# Designing a nanobody against a DnaA C-terminal domain protein

Target sequence: MIMINEVSKKTGIPVNDLLGKSRKHEVSCVRQLYYKLLKEKTGFSTAKVAELCSRNHATVLYGIRKVNDMLQIGDKYAVRMWNKIKDLEA

Starting nanobody (VHH) sequence: QVQLQESGGGLVQAGGSLRLSCAASGNIDNIVVEGWYRQAPGKERELVASILTPRYTYYADSVKGRFTISRDNAKNTVYLQMNSLKPEDTAVYYCAAYDEEILASDDADGEDEAYWGQGTQVTVSS

In silico complex, binder last:
């Protein structure tokens, strides 16, 4: 999986939780930031990101919108986690 | 509790255009993502286009530049404008809609959780 071990290491969220179905806010937030990171660093479509993560395309589309909104309003956790991973390279 | 009605399918010559409509009714307040899928005989259903209004859209590579998805919020209707149609576009086209709570559930198989229309046939002759 592209960059997932680096994301896990920098955020403290286990790989299994990033690929899993945990609804914990901190896990869900980092998972959605991972979708954003994949799309931005690879140029993949949301459909390709969804395929790679074994997710429905609609879930990825919604997740990227949600985390972009959180970053725009300055959500402290989202900003802190994004700053840890945003410079990773594919 | 959400009903989707497709219309606008039919027979058209290659190079022609069709506009599909998907009117939503019922308890629609939480619908956040709509999309068009298609299924040709003997093939798996594939995602064609989707929209999260107003600015998040997706198009399959096979239809980019030819198809446009849009939404009329006043009519609760999603459109698929299909231009430059090819025989390989022949399929039954299905409208799908997703509730926000379903998408927030982290379910990997969210297509099974969508509301679906009954489908409309598009046939493109050479």
């Amino acid at each position: 999986m592209i960059m997932i071990n680096e994301v896990s290491k920098k955020t403290g969220i286990p790989v299994n939780d990033l690929l899993g179905k945990s609804r914990k806010h901190e896990v869900s937030c980092v998972r959605q930031l991972y979708y954003k990171l994949l799309k931005e660093k690879t140029g993949f479509s949301t459909a390709k990101v969804a395929e790679l993560c074994s997710r429905n395309h609609a879930t990825v589309l919604y997740g990227i919108r949600k985390v972009n909104d959180m970053l725009q309003i300055g959500d402290k956790y989202a900003v802190r986690m994004w700053n840890k991973i945003k410079d990773l390279e594919a | 509790q959400v009903q989707l009605q497709e219309s606008g399918g039919g027979l058209v010559q290659a190079g022609g255009s069709l506009r599909l409509s998907c009117a939503a009714s019922g308890n629609i307040d939480n619908i956040v993502v709509e999309g068009w899928y298609r299924q040709a005989p003997g093939k798996e259903r594939e995602l064609v286009a989707s929209i999260l209004t107003p600015r998040y859209t997706y198009y399959a590579d096979s239809v980019k530049g030819r198809f446009t998805i849009s939404r009329d919020n006043a009519k609760n209707t999603v459109y698929l404008q299909m231009n430059s149609l090819k025989p390989e576009d022949t399929a039954v086209y299905y409208c799908a809609a997703y509730d926000e709570e379903i998408l927030a559930s982290d379910d990997a198989d969210g297509e099974d959780e969508a509301y679906w229309g009954q489908g409309t046939q598009v046939t493109v002759s050479s």

The target was a Bacteroidales protein containing the C-terminal domain of the chromosomal replication initiator DnaA; the sequence may cover just one domain. All structures, and every gain, loss or lack of change described here, were computational estimates rather than measurements. Numbering is sequential along each chain and follows no antibody scheme.

The site centred on a target helix bearing His57, Ala58, Leu61, Tyr62, Arg65 and Asn68, near loops carrying Lys21, Arg23 and Arg55. Initially, the nanobody's CDR2 lay against His57, Leu61 and Arg65, CDR1 touched Ala58, and CDR3 reached from Tyr62 to the basic loops. Each mutant was built on, and compared with, the best design so far, called the parent.

## Mutant 1: S50F/L52F

S50F/L52F came out far behind in the prediction. In the parent's CDR2, Ser50 hydrogen-bonded to target His57, and Leu52 lay against target Leu61 and Arg65. The mutant could not be placed reliably on the target. Phenylalanine lacks serine's hydroxyl, and the added rings may have crowded the helix.

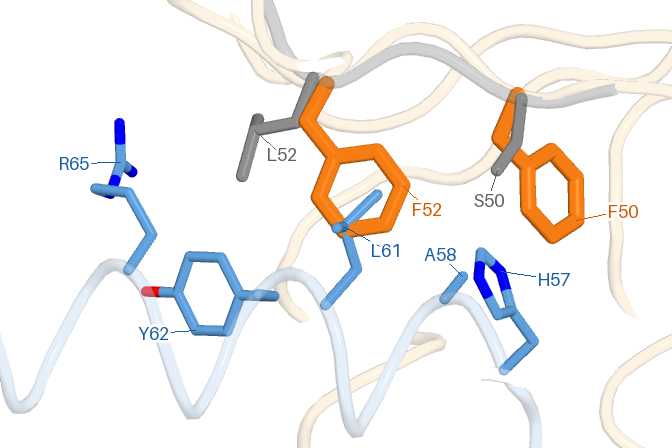
S50F/L52F laid onto the parent's pose, with old side chains gray, new ones orange, and target His57, Ala58, Leu61, Tyr62 and Arg65 blue. Only one of the repeated predictions is pictured each time, with dashes for its possible hydrogen bonds; a bond that most other predictions lack is treated as absent in the text.

## Mutant 2: Y56F/D107Y/G110D

Computed binding went down with Y56F/D107Y/G110D. Binder Phe56 still covered target Leu61 and Arg65 but, lacking a hydroxyl, lost the hydrogen bond to Asn68. In CDR3, where both original residues had only grazed the target, Tyr107 met target Lys21 and Asp110 found no lasting partner. The missing hydrogen bond was a plausible cost, though it was not isolated.

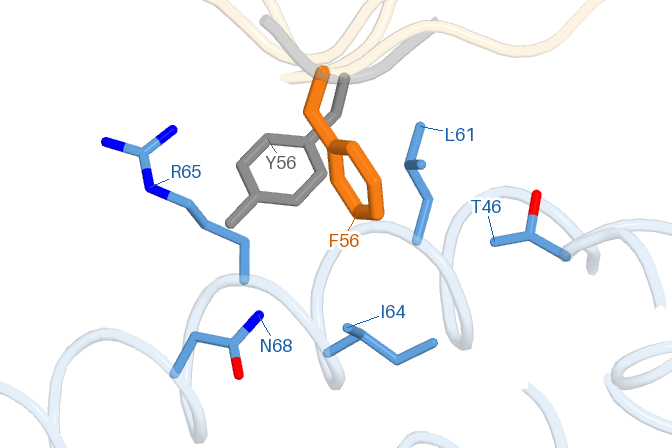
Y56F beside target Leu61, Ile64, Arg65 and Asn68.

## Mutant 3: V33D/L103M

V33D/L103M was far inferior by the score. Binder Val33 had rested on target Ala58, and binder Leu103 on Ala58 and Tyr62. No dependable complex emerged for the mutant. Burying a carboxylate against alanine's methyl group was probably costly, although the methionine may also have contributed.

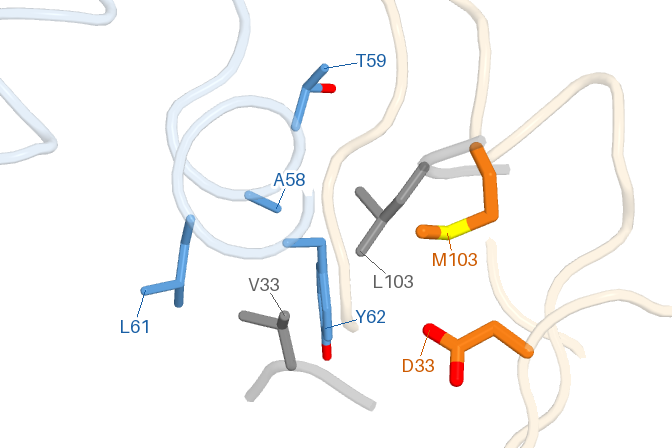
V33D/L103M near target Ala58, Thr59, Leu61 and Tyr62.

## Mutant 4: D106E/A108P

D106E/A108P came out ahead in the prediction and became the parent. Binder Glu106 preserved aspartate's salt bridge to target Arg31 and the backbone hydrogen bond to Arg55, while adding hydrogen bonds to Ser28 and Gln32. Its extra methylene probably supplied the reach. Binder Pro108 leaned on target Lys21, which alanine had only brushed.

Elsewhere, binder Glu111 engaged target Thr59 and the Asn56 backbone, while binder Tyr98 lost its hydrogen bond to Asn56. The gain could not be assigned to either substitution alone.

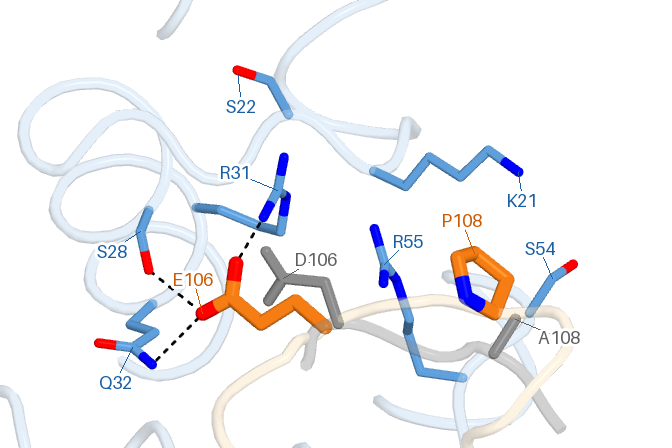
D106E/A108P among target Lys21, Ser28, Arg31, Gln32 and Arg55.

## Mutant 5: Y58L/S105Y

By the score, Y58L/S105Y was inferior to the new parent. Binder Tyr58 had covered target Ser45 and Ala47, whereas leucine touched Thr46, Ala47 and His57. Binder Tyr105 settled against target Arg23, which serine had scarcely reached. Binder Tyr37 and Tyr98 gained contact with target His57, but binder Glu111 left target Thr59. These mixed changes did not clearly explain the decline.

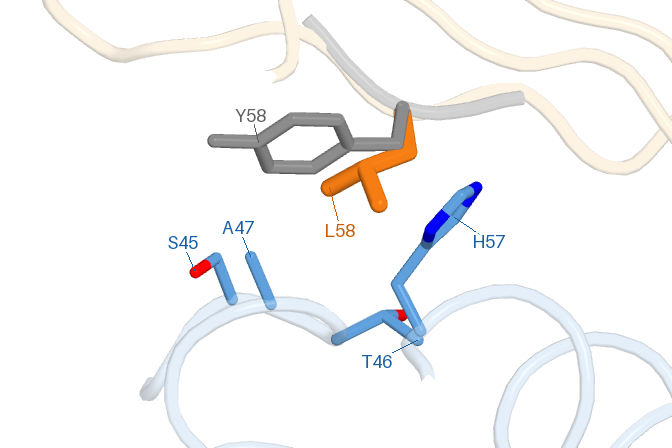
Y58L with target Ser45, Thr46, Ala47 and His57.

## Mutant 6: E100K/E113Y

E100K/E113Y left computed binding about level, and the parent was retained. Binder Lys100 stayed against target Tyr62 but lost glutamate's hydrogen bond to it. Neither residue at binder position 113 held a lasting contact. Elsewhere, gains such as binder Val32 meeting Tyr62 may have offset losses such as the hydrogen bond from binder Glu106 to target Ser28.

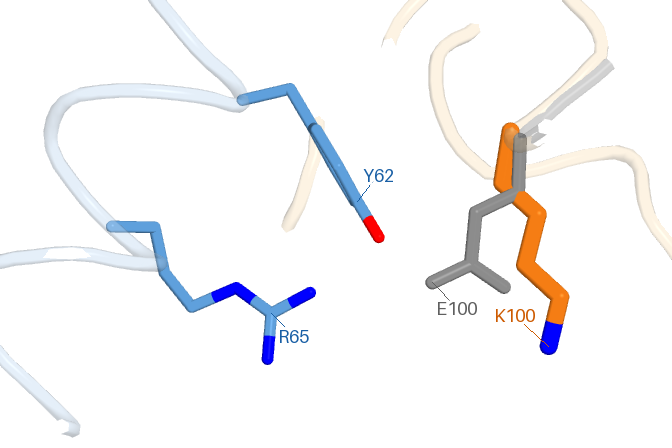
E100K beside target Tyr62 and Arg65.

## Mutant 7: E100I/L103N

With E100I/L103N, computed binding went down sharply. Binder Ile100 touched target Tyr62 but could not keep glutamate's hydrogen bond. Binder Leu103 had covered target Ala58, Thr59 and Tyr62, whereas the polar asparagine merely grazed Thr59. Binder Glu106 and Glu111 also lost hydrogen bonds to target Arg55 and Asn56, respectively, suggesting a wider loosening of CDR3.

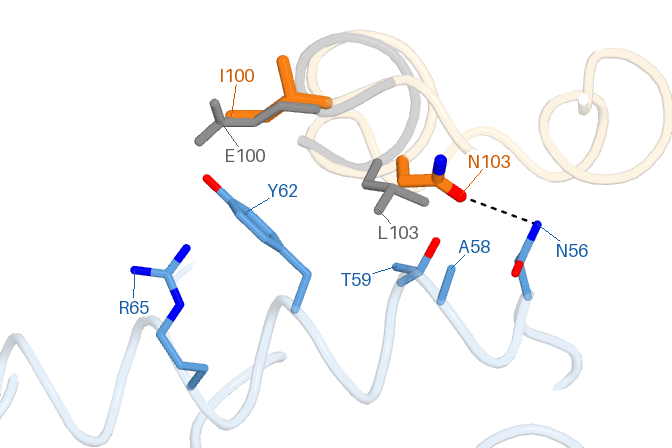
E100I/L103N near target Ala58, Thr59, Tyr62 and Arg65.

## Mutant 8: A104D/P108D/E113Y

A104D/P108D/E113Y was superior by the score, and all three substitutions were carried forward. Binder Asp104 kept alanine's contact with target Tyr62 and added a salt bridge to Lys66. Binder Asp108 exchanged proline's contact with target Lys21 for a salt bridge to Arg55 and hydrogen bonds to Thr59 and the Asn56 backbone. Binder Tyr113 lay against Asn56 and hydrogen-bonded to Thr59, as binder Glu111 withdrew from both.

The new carboxylates plausibly suited the basic surroundings. Tyr113 had made no stable contact in mutant 6, so its role appeared to depend on the rest of the loop.

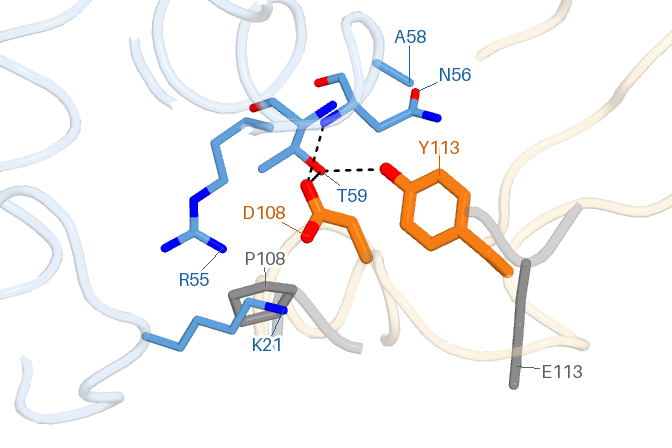
P108D/E113Y near target Lys21, Arg55, Asn56 and Thr59, with the old binder laid onto the new pose.

## Mutant 9: V33I/E101D/G110E

V33I/E101D/G110E fell far behind the updated parent in the prediction and gave no trustworthy pose. Binder Val33 had touched target Ala58, while binder Glu101 and Gly110 had no regular partners. The contacts left the cause open, though replacing a flexible glycine can alter a loop's shape.

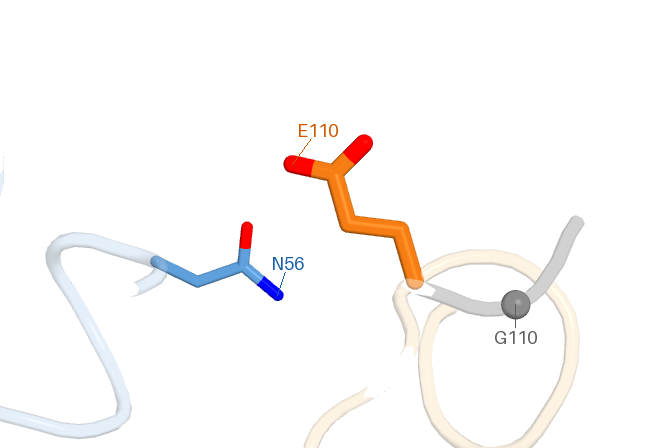
G110E near target Asn56.

## Mutant 10: V33I/T57I

Computed binding dropped steeply for V33I/T57I. In the parent, Val33 sat on target Ala58 and Thr57 only skimmed target Leu61. Both substitutions added nonpolar bulk facing or near the helix, but the mutant's placement was too uncertain to show whether crowding was responsible.

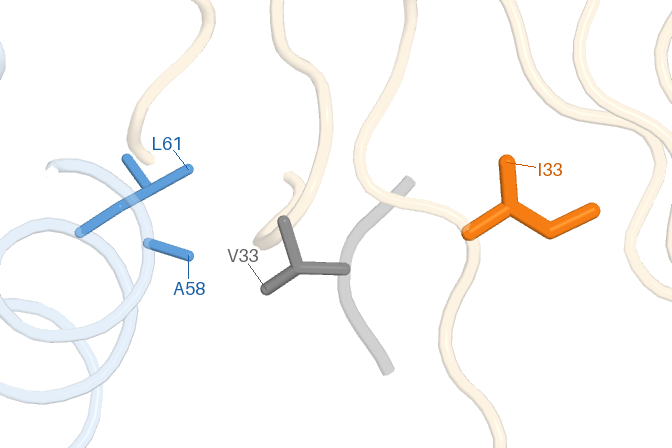
V33I laid onto the parent's pose beside target Ala58 and Leu61.

## Mutant 11: V33I/E100K/D112S

V33I/E100K/D112S proved greatly inferior by the score. It altered the binder's Val33, which met target Ala58, its Glu100, which hydrogen-bonded to target Tyr62, and its Asp112, which had no steady partner. No reliable complex was obtained. E100K had been tolerated in mutant 6, so charge reversal alone was an uncertain explanation.

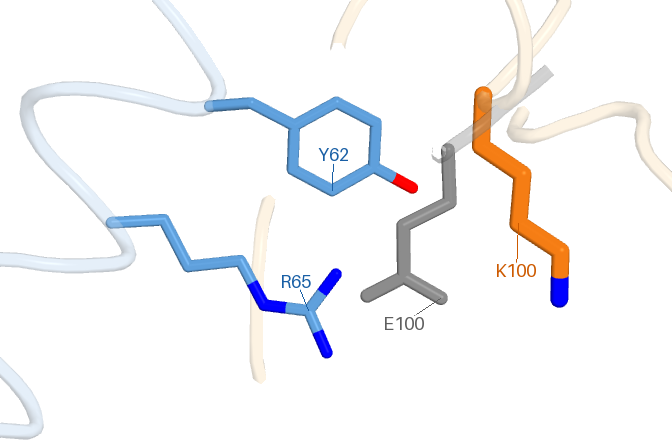
E100K with target Tyr62 and Arg65.

## Mutant 12: Y56M/Y98I/D107G

The prediction put Y56M/Y98I/D107G far behind. Binder Tyr56 had spanned target Leu61, Ile64 and Arg65 and hydrogen-bonded to Asn68. Binder Tyr98 had covered target His57 and Ala58, and binder Asp107 had formed a salt bridge with target Arg23. Removing the rings and the charge together probably took away too much support, and no convincing pose remained.

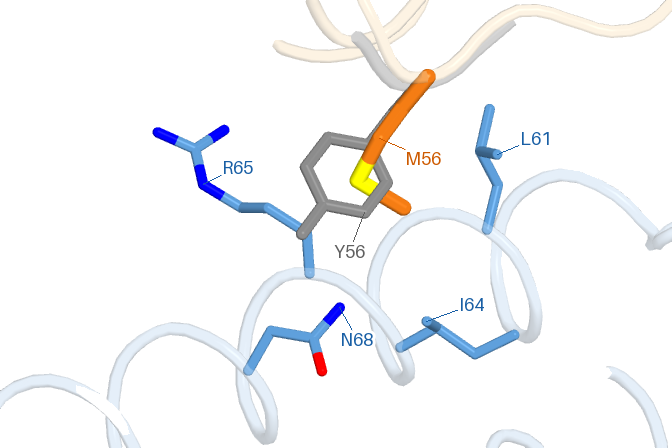
Y56M beside target Leu61, Ile64, Arg65 and Asn68.

## Mutant 13: D104F/D108N

D104F/D108N lowered computed binding. Binder Phe104 stayed on target Tyr62 and gained packing and a backbone hydrogen bond with Arg23, but gave up the Lys66 salt bridge. Binder Asn108 retained only the hydrogen bond to target Thr59, losing Arg55 and Asn56. Binder Glu106 also let go of target Ser28, Arg31 and Gln32. The new contacts apparently did not repay the loss of this charged network.

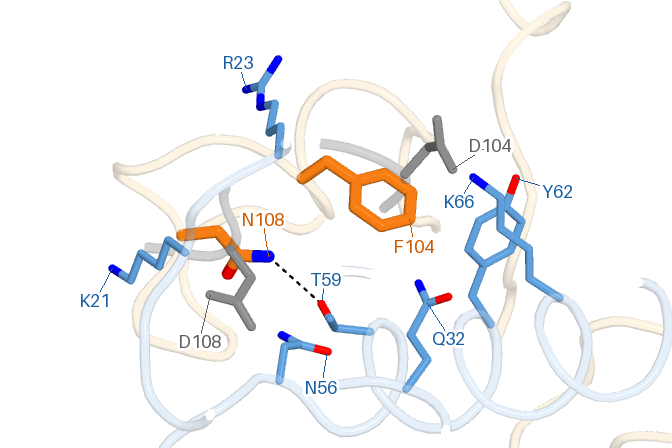
D104F/D108N among target Arg23, Asn56, Thr59, Tyr62 and Lys66.

## Mutant 14: V32E/V33I

By the score, V32E/V33I was far inferior. The binder's Val32 and Val33 had made nonpolar contacts with target Tyr62 and Ala58, respectively. A charge may have been poorly accommodated there, but without a dependable model of the mutant, the two effects could not be separated.

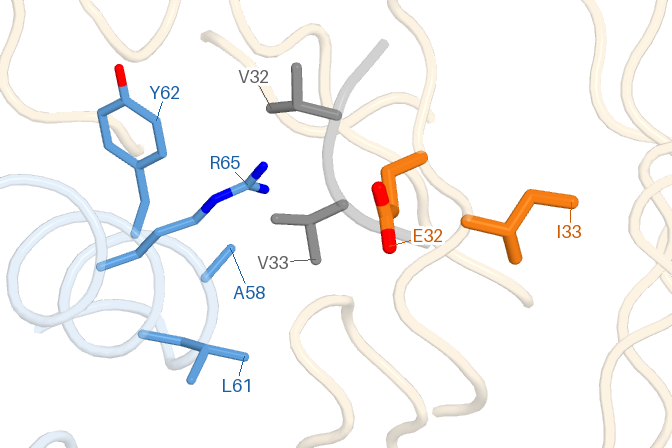
V32E/V33I near target Ala58, Leu61, Tyr62 and Arg65.

## Mutant 15: V33I/E100K

Computed binding went far down with V33I/E100K. The parent's Val33 had touched target Ala58 and its Glu100 had hydrogen-bonded to target Tyr62; the mutant's position was unresolved. This was mutant 11 without D112S, so that substitution was not needed for a large decline.

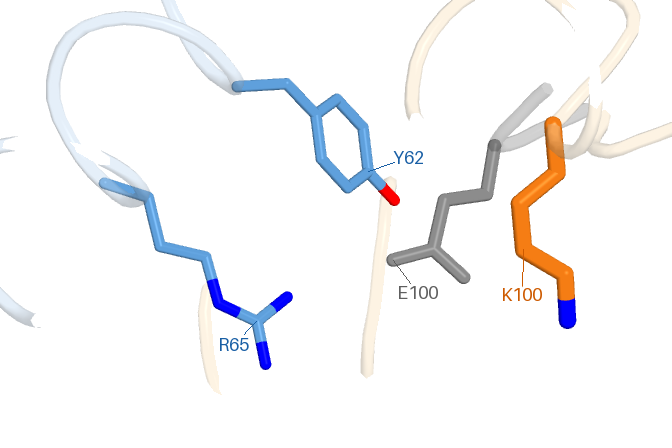
E100K next to target Tyr62 and Arg65.

## Mutant 16: V33I/E34M

V33I/E34M came out ahead in the prediction and became the parent. Where valine had touched only target Ala58, binder Ile33 also reached Leu61 and Tyr62. Binder position 34 made no sustained target contact before or after, and binder Glu106 lost its hydrogen bond to target Gln32.

Every earlier mutant containing V33I had kept Glu34 and fallen far behind. Methionine may therefore have helped indirectly, perhaps by changing the nanobody's own packing so that isoleucine fitted. Neither substitution was tested alone.

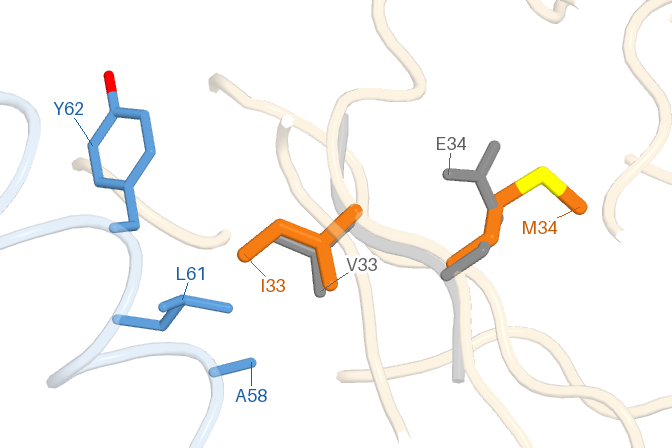
V33I/E34M with target Ala58, Leu61 and Tyr62.

## Mutant 17: Y56W/E100K/Y113V

Y56W/E100K/Y113V was greatly inferior to that parent by the score. Binder Trp56 covered the same stretch of helix as tyrosine but lost the hydrogen bond to target Asn68. Binder Lys100 still touched target Tyr62, without glutamate's hydrogen bond to it or its salt bridge to Arg65. Binder Val113 lost tyrosine's hold on target Asn56 and Thr59, and binder Asp104 left Tyr62. The combined loss of polar interactions probably drove the decline.

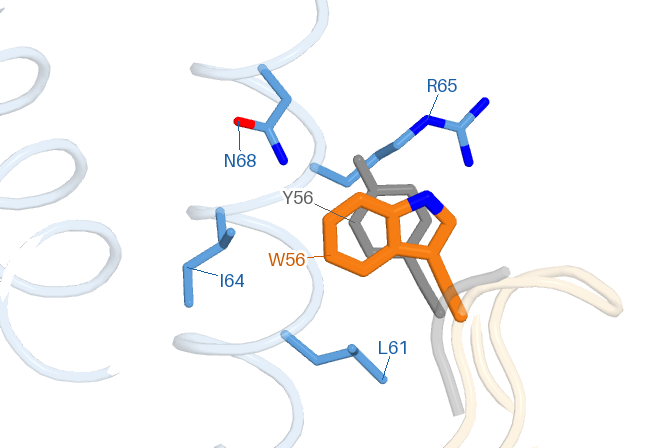
Y56W beside target Leu61, Ile64, Arg65 and Asn68.

## Mutant 18: V32E/D112S

V32E/D112S sent computed binding sharply down. Binder Glu32 touched target Tyr62 as valine had, and binder position 112 remained without a steady partner. However, binder Glu100 lost its interactions with target Tyr62 and Arg65. The new carboxylate may have repelled Glu100, although an effect of Ser112 on the loop could not be excluded.

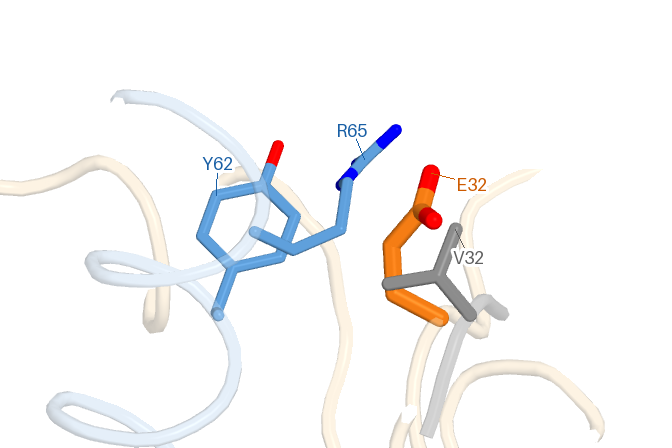
V32E near target Tyr62 and Arg65.

## The final design: V33I/E34M/A104D/D106E/A108D/E113Y

The best design overall was mutant 16, which came out far ahead of the starting nanobody in the prediction and had a confidently modelled interface. It carried D106E from mutant 4, the substitutions of mutant 8, in which aspartate replaced the interim Pro108, and its own V33I/E34M.

Final sequence: QVQLQESGGGLVQAGGSLRLSCAASGNIDNIVIMGWYRQAPGKERELVASILTPRYTYYADSVKGRFTISRDNAKNTVYLQMNSLKPEDTAVYYCAAYDEEILDSEDDDGEDYAYWGQGTQVTVSS

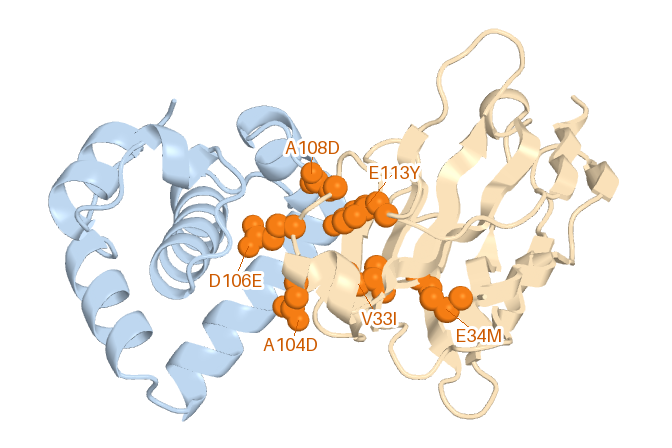
The whole final complex, with the target pale blue, the binder pale orange and side chains that differ from the start as orange spheres.

## What this target wants from a binder

Along the target helix, the predictions favored nonpolar cover for Ala58, Leu61 and Tyr62, supplied by binder Val32, Ile33, Leu52, Tyr98 and Leu103. Isoleucine at position 33 was favored only alongside Met34. Hydroxyl groups bordered this patch, with binder Ser50 and Tyr37 hydrogen-bonding to target His57, and binder Tyr56 to target Asn68.

Around that core, they favored an acidic CDR3. Binder Glu100 paired with target Arg65, Asp104 with target Lys66, Glu106 with target Arg31 and Arg55, Asp108 with target Lys21 and Arg55, and Asp109 with target Lys21. Binder Tyr113 added a ring against target Asn56 and hydrogen bonding to Thr59.

The predictions disfavored mutants with acids at binder positions 32 or 33, bulky rings at 50 and 52, a small polar residue at 103, a replacement for Tyr56, or neutral residues in place of Asp104 and Asp108. Replacing Glu100 was at best neutral. Because every mutant combined substitutions, these preferences were evidence about combinations, and the same side chain could fare very differently in different company.